# Refining a Nanobody Against GreAB: A Study in Side-Chain Swaps

## The target and the starting design

The target is the transcription elongation factor GreAB from Sphingomonadales; the sequence used may be only one domain of it. The binder is a nanobody, numbered sequentially along its chain. Nobody has measured binding here: every structure and every outcome below is a model's prediction.

Target sequence: MQPALQLSFADSLGGLWAALHKDVELTICEDEVHYLRTVAVTLDDDVTSCLLLRKLRMAHIVCNAELSRKTVSMNSYLEFVHNGGPPQFCQLIHPSPHAPAYGLPITSLLGAGLIGLRSGQTILWPDERGTLCDLTIVQVEKCPGLTDWLGPRSPS

Starting binder sequence: QVQLVESGGGLVQAGGSLRLSCAASGRTVSDLINAWFRQAPGKEREFVAAVLQSGKTFYADSVKGRFTISRDNAKNTVFLQMNSLKPEDTAVYYCAAVSLTWGSGRWTWRFYWGQGTQVTVSS

In the predicted complex, the binder lies across a largely greasy surface. Its CDR3 supplies L100, W107, W109 and F111, which meet the target's F9, L13, V47, L109 and P126, among others. From CDR2, L52 and F58 lean on the target's L124, with L132 and L20 close by, while the side chain of Q53 hydrogen-bonds to the backbone of target G130. I33, in CDR1, touches target L132. In the framework, F47 covers target L16 and A19, and D61 forms a salt bridge with target K22.

Each candidate below changes the best design so far, and replaces it only if predicted to bind better.

## I33L

With I33L, the binder may well bind the target less avidly, so the swap is dropped. I33 packs against the target's L132. L33 keeps that contact and adds target L16, and W107 gains contacts with target D45, but Q53 loses its hydrogen bond to the backbone of G130. Leucine is the same size as isoleucine but branches differently, and that change of shape may be enough to disturb the neighboring contact.

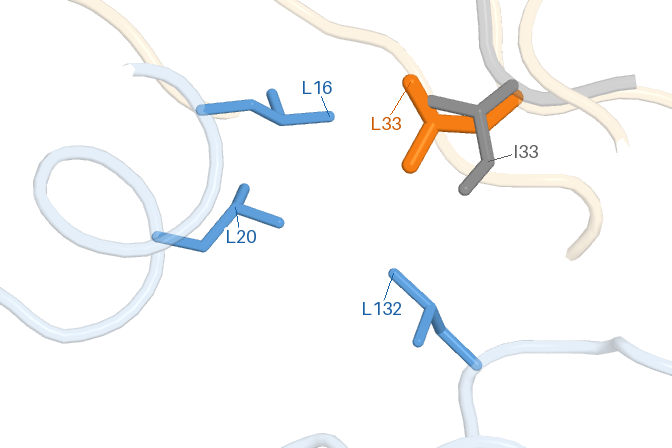
Close-up of I33L, with the old side chain in gray, the new one in orange and the target's L16, L20 and L132 in blue. Throughout, dashed lines are the polar contacts of just the one model drawn; a bond that most other predictions lack is treated as absent in the text.

## F58I/W107L

If F58I/W107L is made, binding to the target is likely to be much poorer, and the best design so far stands. In CDR3, W107 spans the target's V47, L109, D127, E128 and G130. L107 gains P126 but gives up D127 and E128. In CDR2, I58 trades target L124 for A19 and keeps L20. Losing the broad tryptophan ring is a plausible cause, although the two swaps are not separated here.

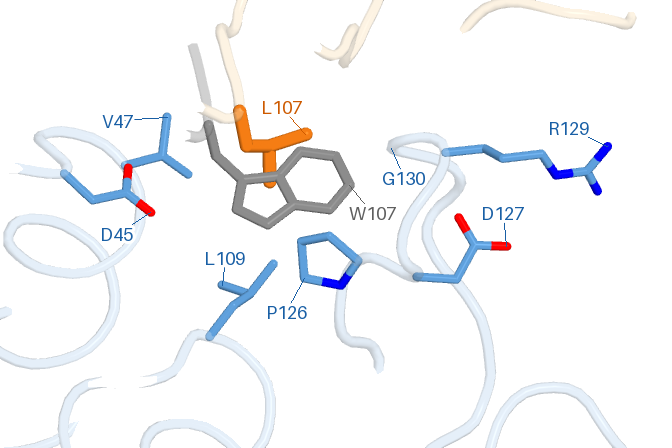
Close-up of W107L beside the target's D45, V47, L109, P126, D127, R129 and G130.

## A50V/L100N/F111Y

Flagging A50V/L100N/F111Y: probably far looser than the best design so far, which is kept. The model gives no trustworthy placement for this candidate, so only the old contacts can be read. A50 makes slight contact with target L16, L100 packs on P126 and G130, and F111 sits among F9, S12, L13 and L16. Asparagine and tyrosine both bring polar groups to positions that were making mostly greasy contacts, which may be part of the trouble.

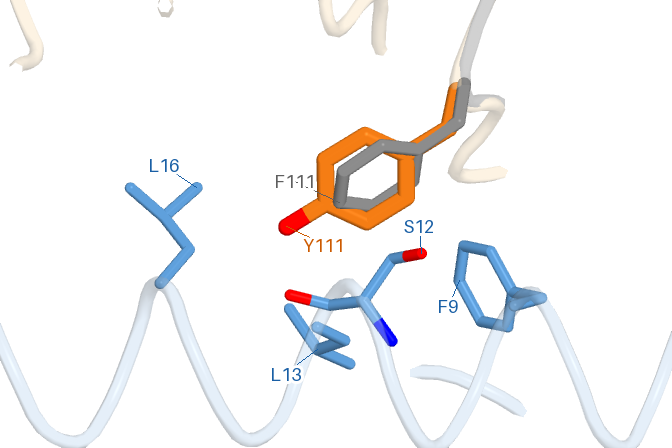
Close-up of F111Y, laid onto the earlier design's pose, near the target's F9, S12, L13 and L16.

## Q53L/F58W/L100E

Predicted affinity for the Q53L/F58W/L100E variant goes down sharply, and none of the three swaps is carried forward. Again the new pose is too uncertain to interpret. In the best design so far, Q53 hydrogen-bonds to the backbone of target G130, F58 packs on L20 and L124, and L100 rests on P126 and G130. Glutamate would put a negative charge where L100 made nonpolar contact, a likely penalty, but the blame cannot be divided.

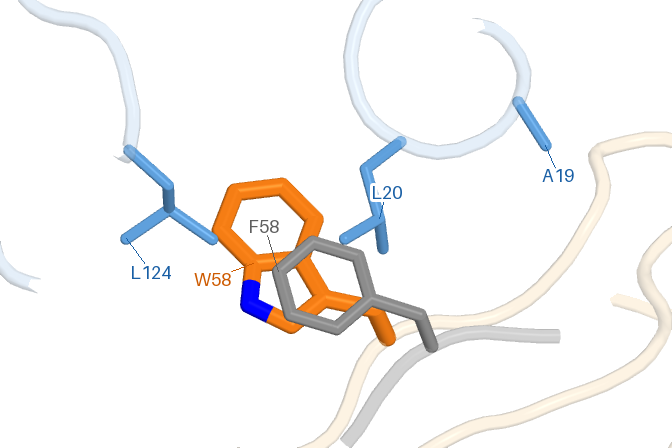
Close-up of F58W near the target's A19, L20 and L124.

## F58L/V98I/L100F

F58L/V98I/L100F vs. the best design so far, on predicted binding: advantage to the best design so far, which remains in place. F100 keeps target P126 and G130 and adds L132, while I98, like V98, makes only slight contact with L16. F37 and F47 also gain contacts, with S12 and G15. But L58 holds only L20, and both it and L52 lose target L124. The smaller, ring-free leucine at 58 may leave that side less well covered.

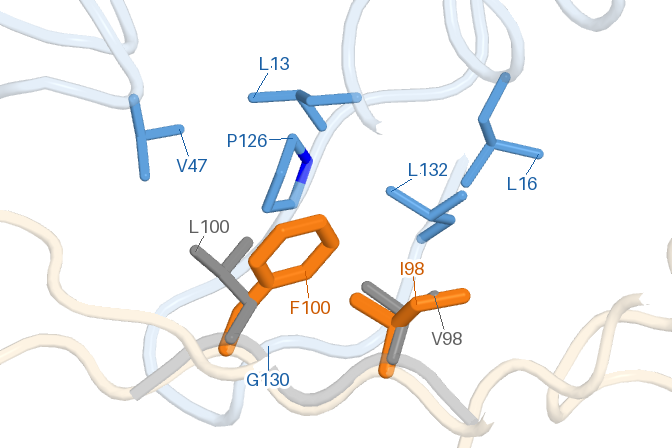
Close-up of L100F and V98I around the target's L13, L16, V47, P126, G130 and L132.

## L100T/F111V

With L100T/F111V, the binder may well bind the target far less avidly, so both swaps are discarded. T100 keeps target G130 but loses P126. V111 keeps L13 alone, where F111 also covered F9, S12 and L16, and nearby W109 lets go of F9. Both new side chains cover less of the target, and neither makes a new contact in compensation, which probably explains the drop.

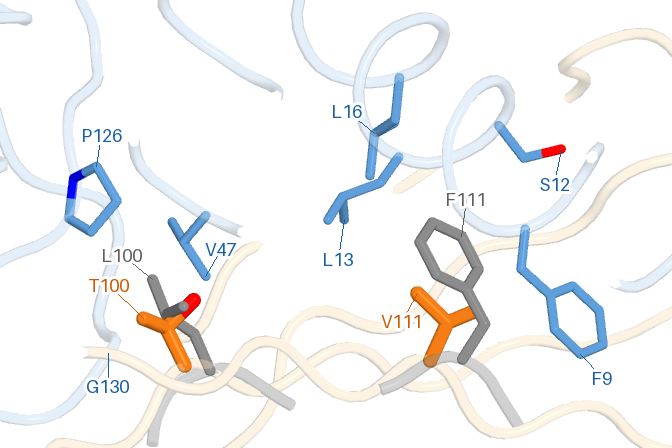
Close-up of F111V and L100T near the target's F9, S12, L13, L16, V47, P126 and G130.

## F58I/W109G/F111N

If F58I/W109G/F111N is made, binding to the target is likely to be better, and this candidate becomes the best design so far. W109 had packed on target F9, L13 and V47; G109, with no side chain, makes only slight contact there. N111 still packs on F9 and now hydrogen-bonds to S12 and to the backbone of S8. I58 again exchanges L124 for A19. The whole pose shifts, bringing V98 and L100 onto F9 and K56 onto L124, while L52 leaves L124. Less bulk in CDR3 may allow this new fit, but the credit is shared among three swaps.

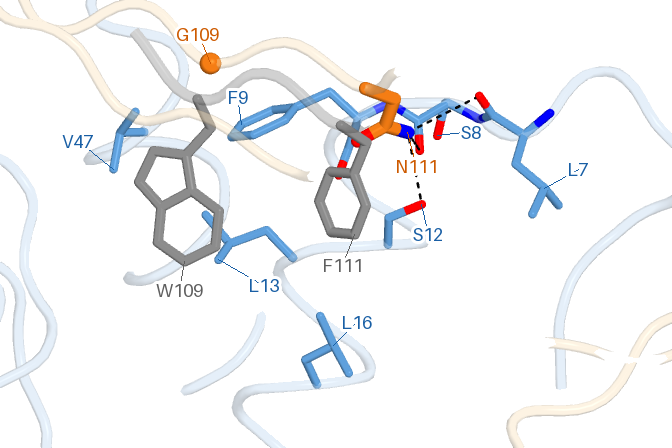
Close-up of F111N and W109G near the target's L7, S8, F9, S12, L13, L16 and V47.

## L52E/R106K/G109L

Flagging L52E/R106K/G109L: probably far looser than the best design so far, which is retained. No reliable pose emerges. Beforehand, L52 packs on the target's L20 and L132, R106 lies against D44 and D45, and G109 makes light contact with F9, D46 and V47. R106K preserves the positive charge, whereas L52E sets a negative charge against two leucines. That mismatch is a reasonable suspect, though not an isolated one.

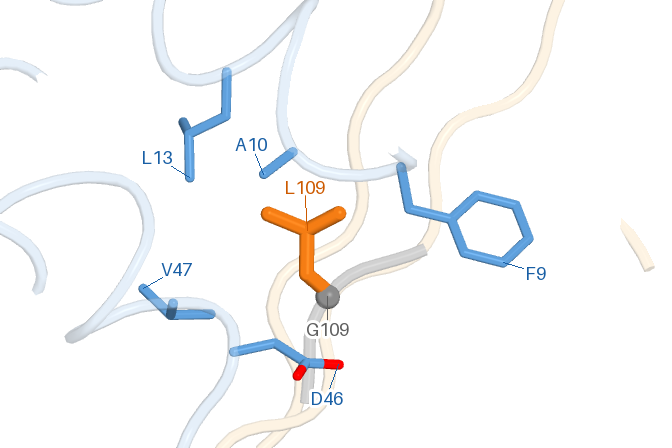
Close-up of G109L near the target's F9, A10, L13, D46 and V47.

## I33V/L52Y

Predicted affinity for the I33V/L52Y variant goes down, and the best design so far is unchanged. Y52 keeps the target's L20 and L132 and adds L124, so the contact list grows in CDR2. V33, however, makes only slight contact with L132. Valine is smaller than isoleucine and may fill the space beside L132 less well, although a hidden cost from tyrosine cannot be excluded.

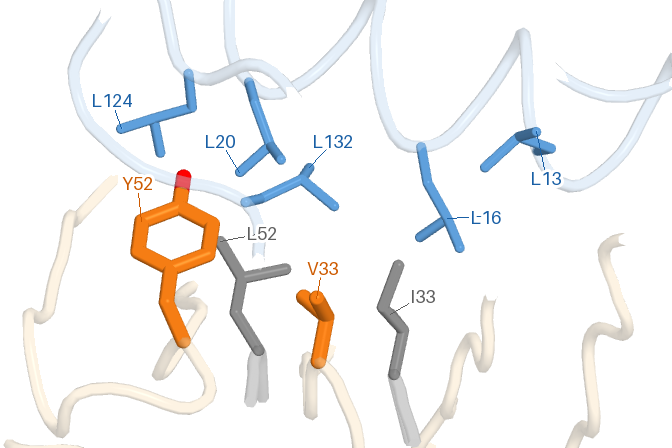
Close-up of L52Y and I33V near the target's L13, L16, L20, L124 and L132.

## L100W/N111D

L100W/N111D vs. the best design so far, on predicted binding: advantage to the variant, which takes over. L100 packs on the target's F9, V47, P126 and G130. W100 gives up F9 but adds L13, T131 and L132, and its side chain hydrogen-bonds to the backbone of D127. D111 keeps its hydrogen bond to S12 and trades the one to the backbone of S8 for one to the backbone of F9. R106 and W107 lose a few contacts. Tryptophan's larger surface probably helps, but aspartate may share the credit.

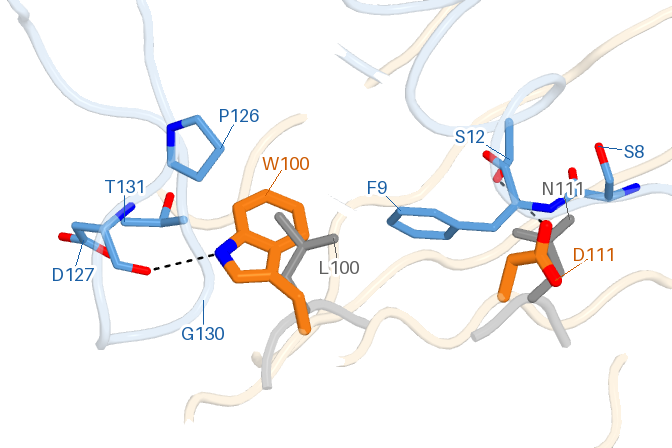
Close-up of L100W and N111D near the target's S8, F9, S12, P126, D127, G130 and T131.

## I58F

With I58F, the binder may well bind the target more avidly, and the swap is carried forward, restoring the starting residue. I58 packs on target A19 and L20; F58 keeps L20 and exchanges A19 for L124. R106 also regains target D45, while D61 comes close to the like-charged D23. As this is a single swap, the predicted gain belongs to it alone, and the larger aromatic side chain reaching L124 is the likeliest reason.

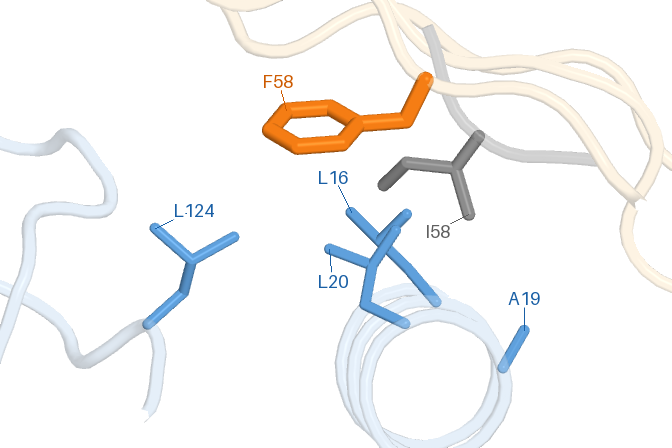
Close-up of I58F near the target's L16, A19, L20 and L124.

## Q53H/W100F

If Q53H/W100F is made, binding to the target is likely to be much poorer, so neither swap is kept. H53 still packs on target T131 but loses the hydrogen bonds to T131 and to the backbone of G130. F100 gains F9 but loses T131 and the bond to the backbone of D127. D111 also loses its bond to the backbone of F9. Phenylalanine has no polar group to replace tryptophan's hydrogen bond, a probable part of the loss.

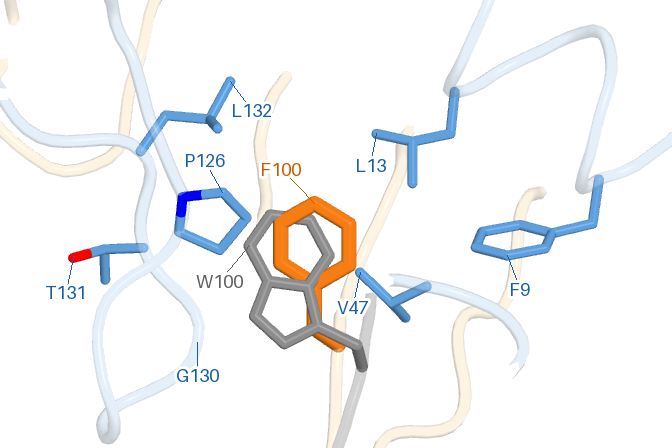
Close-up of W100F near the target's F9, L13, V47, P126, G130, T131 and L132.

## V98L

Flagging V98L: probably indistinguishable from the best design so far, which stays as it is. V98 and L98 both pack on the target's F9, S12 and L13. Around them, W100 gains F9 and W113 gains a hydrogen bond to S12, while F37 loses S12 and G15. Valine and leucine are both nonpolar, so this greasy spot apparently accepts either.

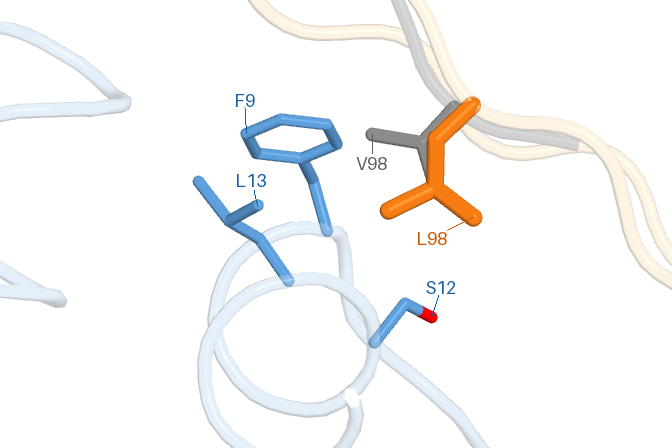
Close-up of V98L near the target's F9, S12 and L13.

## A50L/L52Y/G109N

Predicted affinity for the A50L/L52Y/G109N variant goes down steeply, and the best design so far is kept. The new pose cannot be trusted. Previously A50 makes slight contact with target L16, L52 packs on L132, and the backbone of G109 hydrogen-bonds to D46. All three swaps add bulk, so crowding is a fair guess, but which one does the harm is unknown.

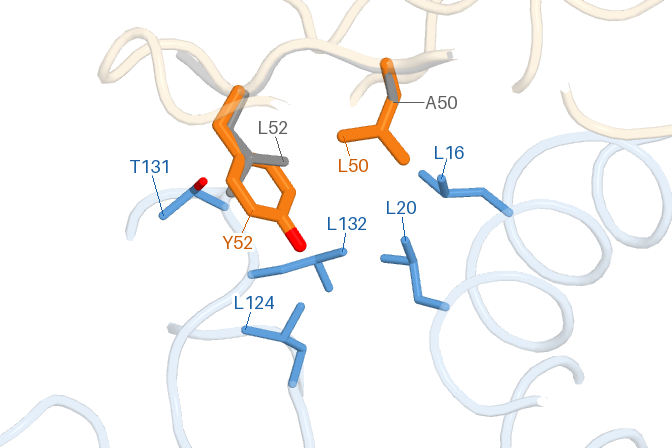
Close-up of L52Y and A50L, laid onto the earlier design's pose, near the target's L16, L20, L124, T131 and L132.

## L52F/R106S/R110K

L52F/R106S/R110K vs. the best design so far, on predicted binding: a tie, so nothing is carried forward. F52 keeps target L132, and K110, like R110, makes only slight contact with F9. S106 still touches D45 but loses D44, including a salt bridge. The contacts do not explain why that loss appears to cost nothing.

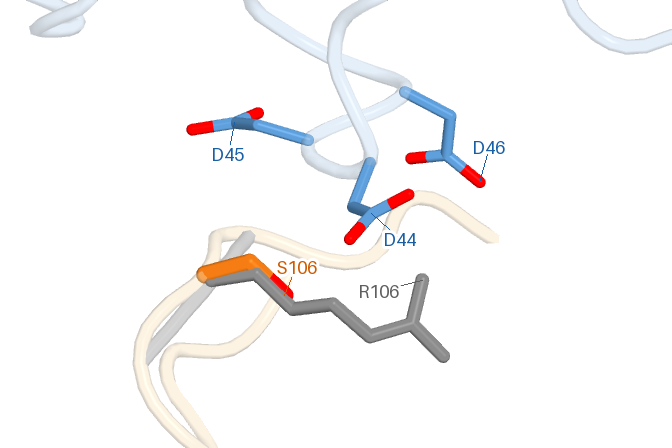
Close-up of R106S near the target's D44, D45 and D46.

## F58Y

With F58Y, the binder may well bind the target just as before, and F58 is retained. Both side chains pack on the target's L20 and L124. Tyrosine keeps the aromatic ring, which is probably what matters here; its added hydroxyl makes no recorded hydrogen bond.

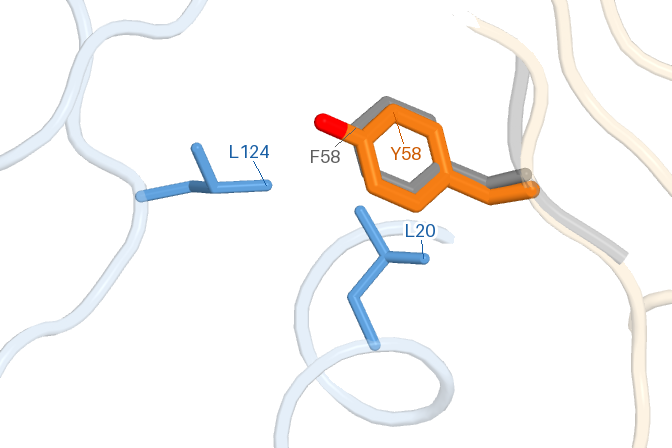
Close-up of F58Y near the target's L20 and L124.

## V98L/R110Y

If V98L/R110Y is made, binding to the target is likely to be comparable, and the best design so far stands. L98 repeats valine's contacts with F9, S12 and L13, and Y110 makes only slight contact with F9, as R110 did. W113 gains a hydrogen bond to target S12, while F37 loses S12 and G15 and the backbone of W107 loses its bond to D45. These small changes seem to offset one another.

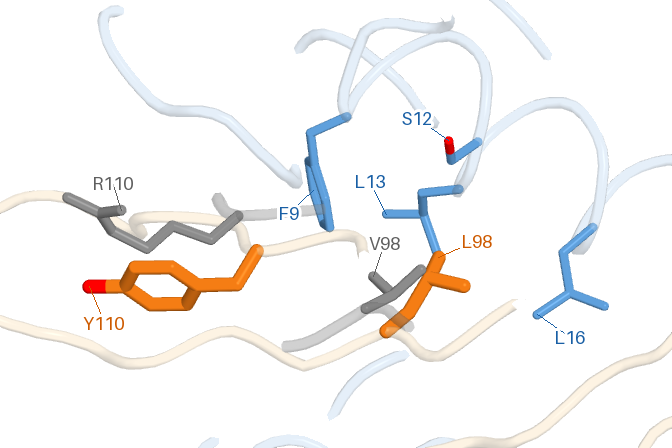
Close-up of V98L and R110Y near the target's F9, S12, L13 and L16.

## The final design

The overall best is the design reached with I58F. It differs from the start by L100W, W109G and F111D, and is predicted to bind far better.

Final binder sequence: QVQLVESGGGLVQAGGSLRLSCAASGRTVSDLINAWFRQAPGKEREFVAAVLQSGKTFYADSVKGRFTISRDNAKNTVFLQMNSLKPEDTAVYYCAAVSWTWGSGRWTGRDYWGQGTQVTVSS

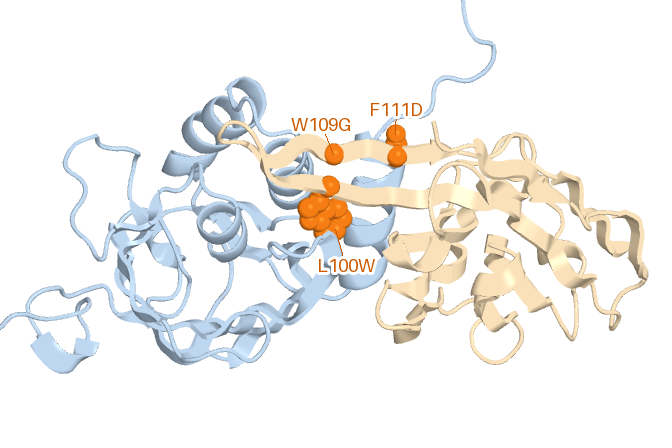
The whole final complex, with the target in pale blue, the binder in pale orange and the side chains that differ from the start as orange spheres.

## What this target wants from a binder

The predictions favor a broad aromatic residue at 100, where tryptophan covers the target from L13 to L132 and hydrogen-bonds to the backbone of D127. Asparagine, glutamate, threonine and phenylalanine all appear in losing candidates there, though always alongside other swaps. Position 58 favors an aromatic ring against target L20 and L124: phenylalanine beats isoleucine in a direct comparison, and tyrosine matches it.

At 111, a small polar or acidic side chain that can hydrogen-bond near target F9 and S12 looks favorable, while tyrosine and valine appear only in losing combinations. Glycine at 109 belongs to every leading design from its arrival onward, and bulkier replacements coincide with large losses. W107 and Q53 are best left alone, on evidence that is suggestive rather than isolated. Isoleucine suits 33: leucine alone is worse, and valine does poorly in company.

Position 52 should stay nonpolar against target L132, since phenylalanine is tolerated in combination but glutamate and tyrosine are found only in losing sets. Positions 98 and 110 are forgiving, and 106 may be too. Above all, the predictions advise against placing charge on the target's greasy patches, or giving up aromatic surface without gaining new contacts in return.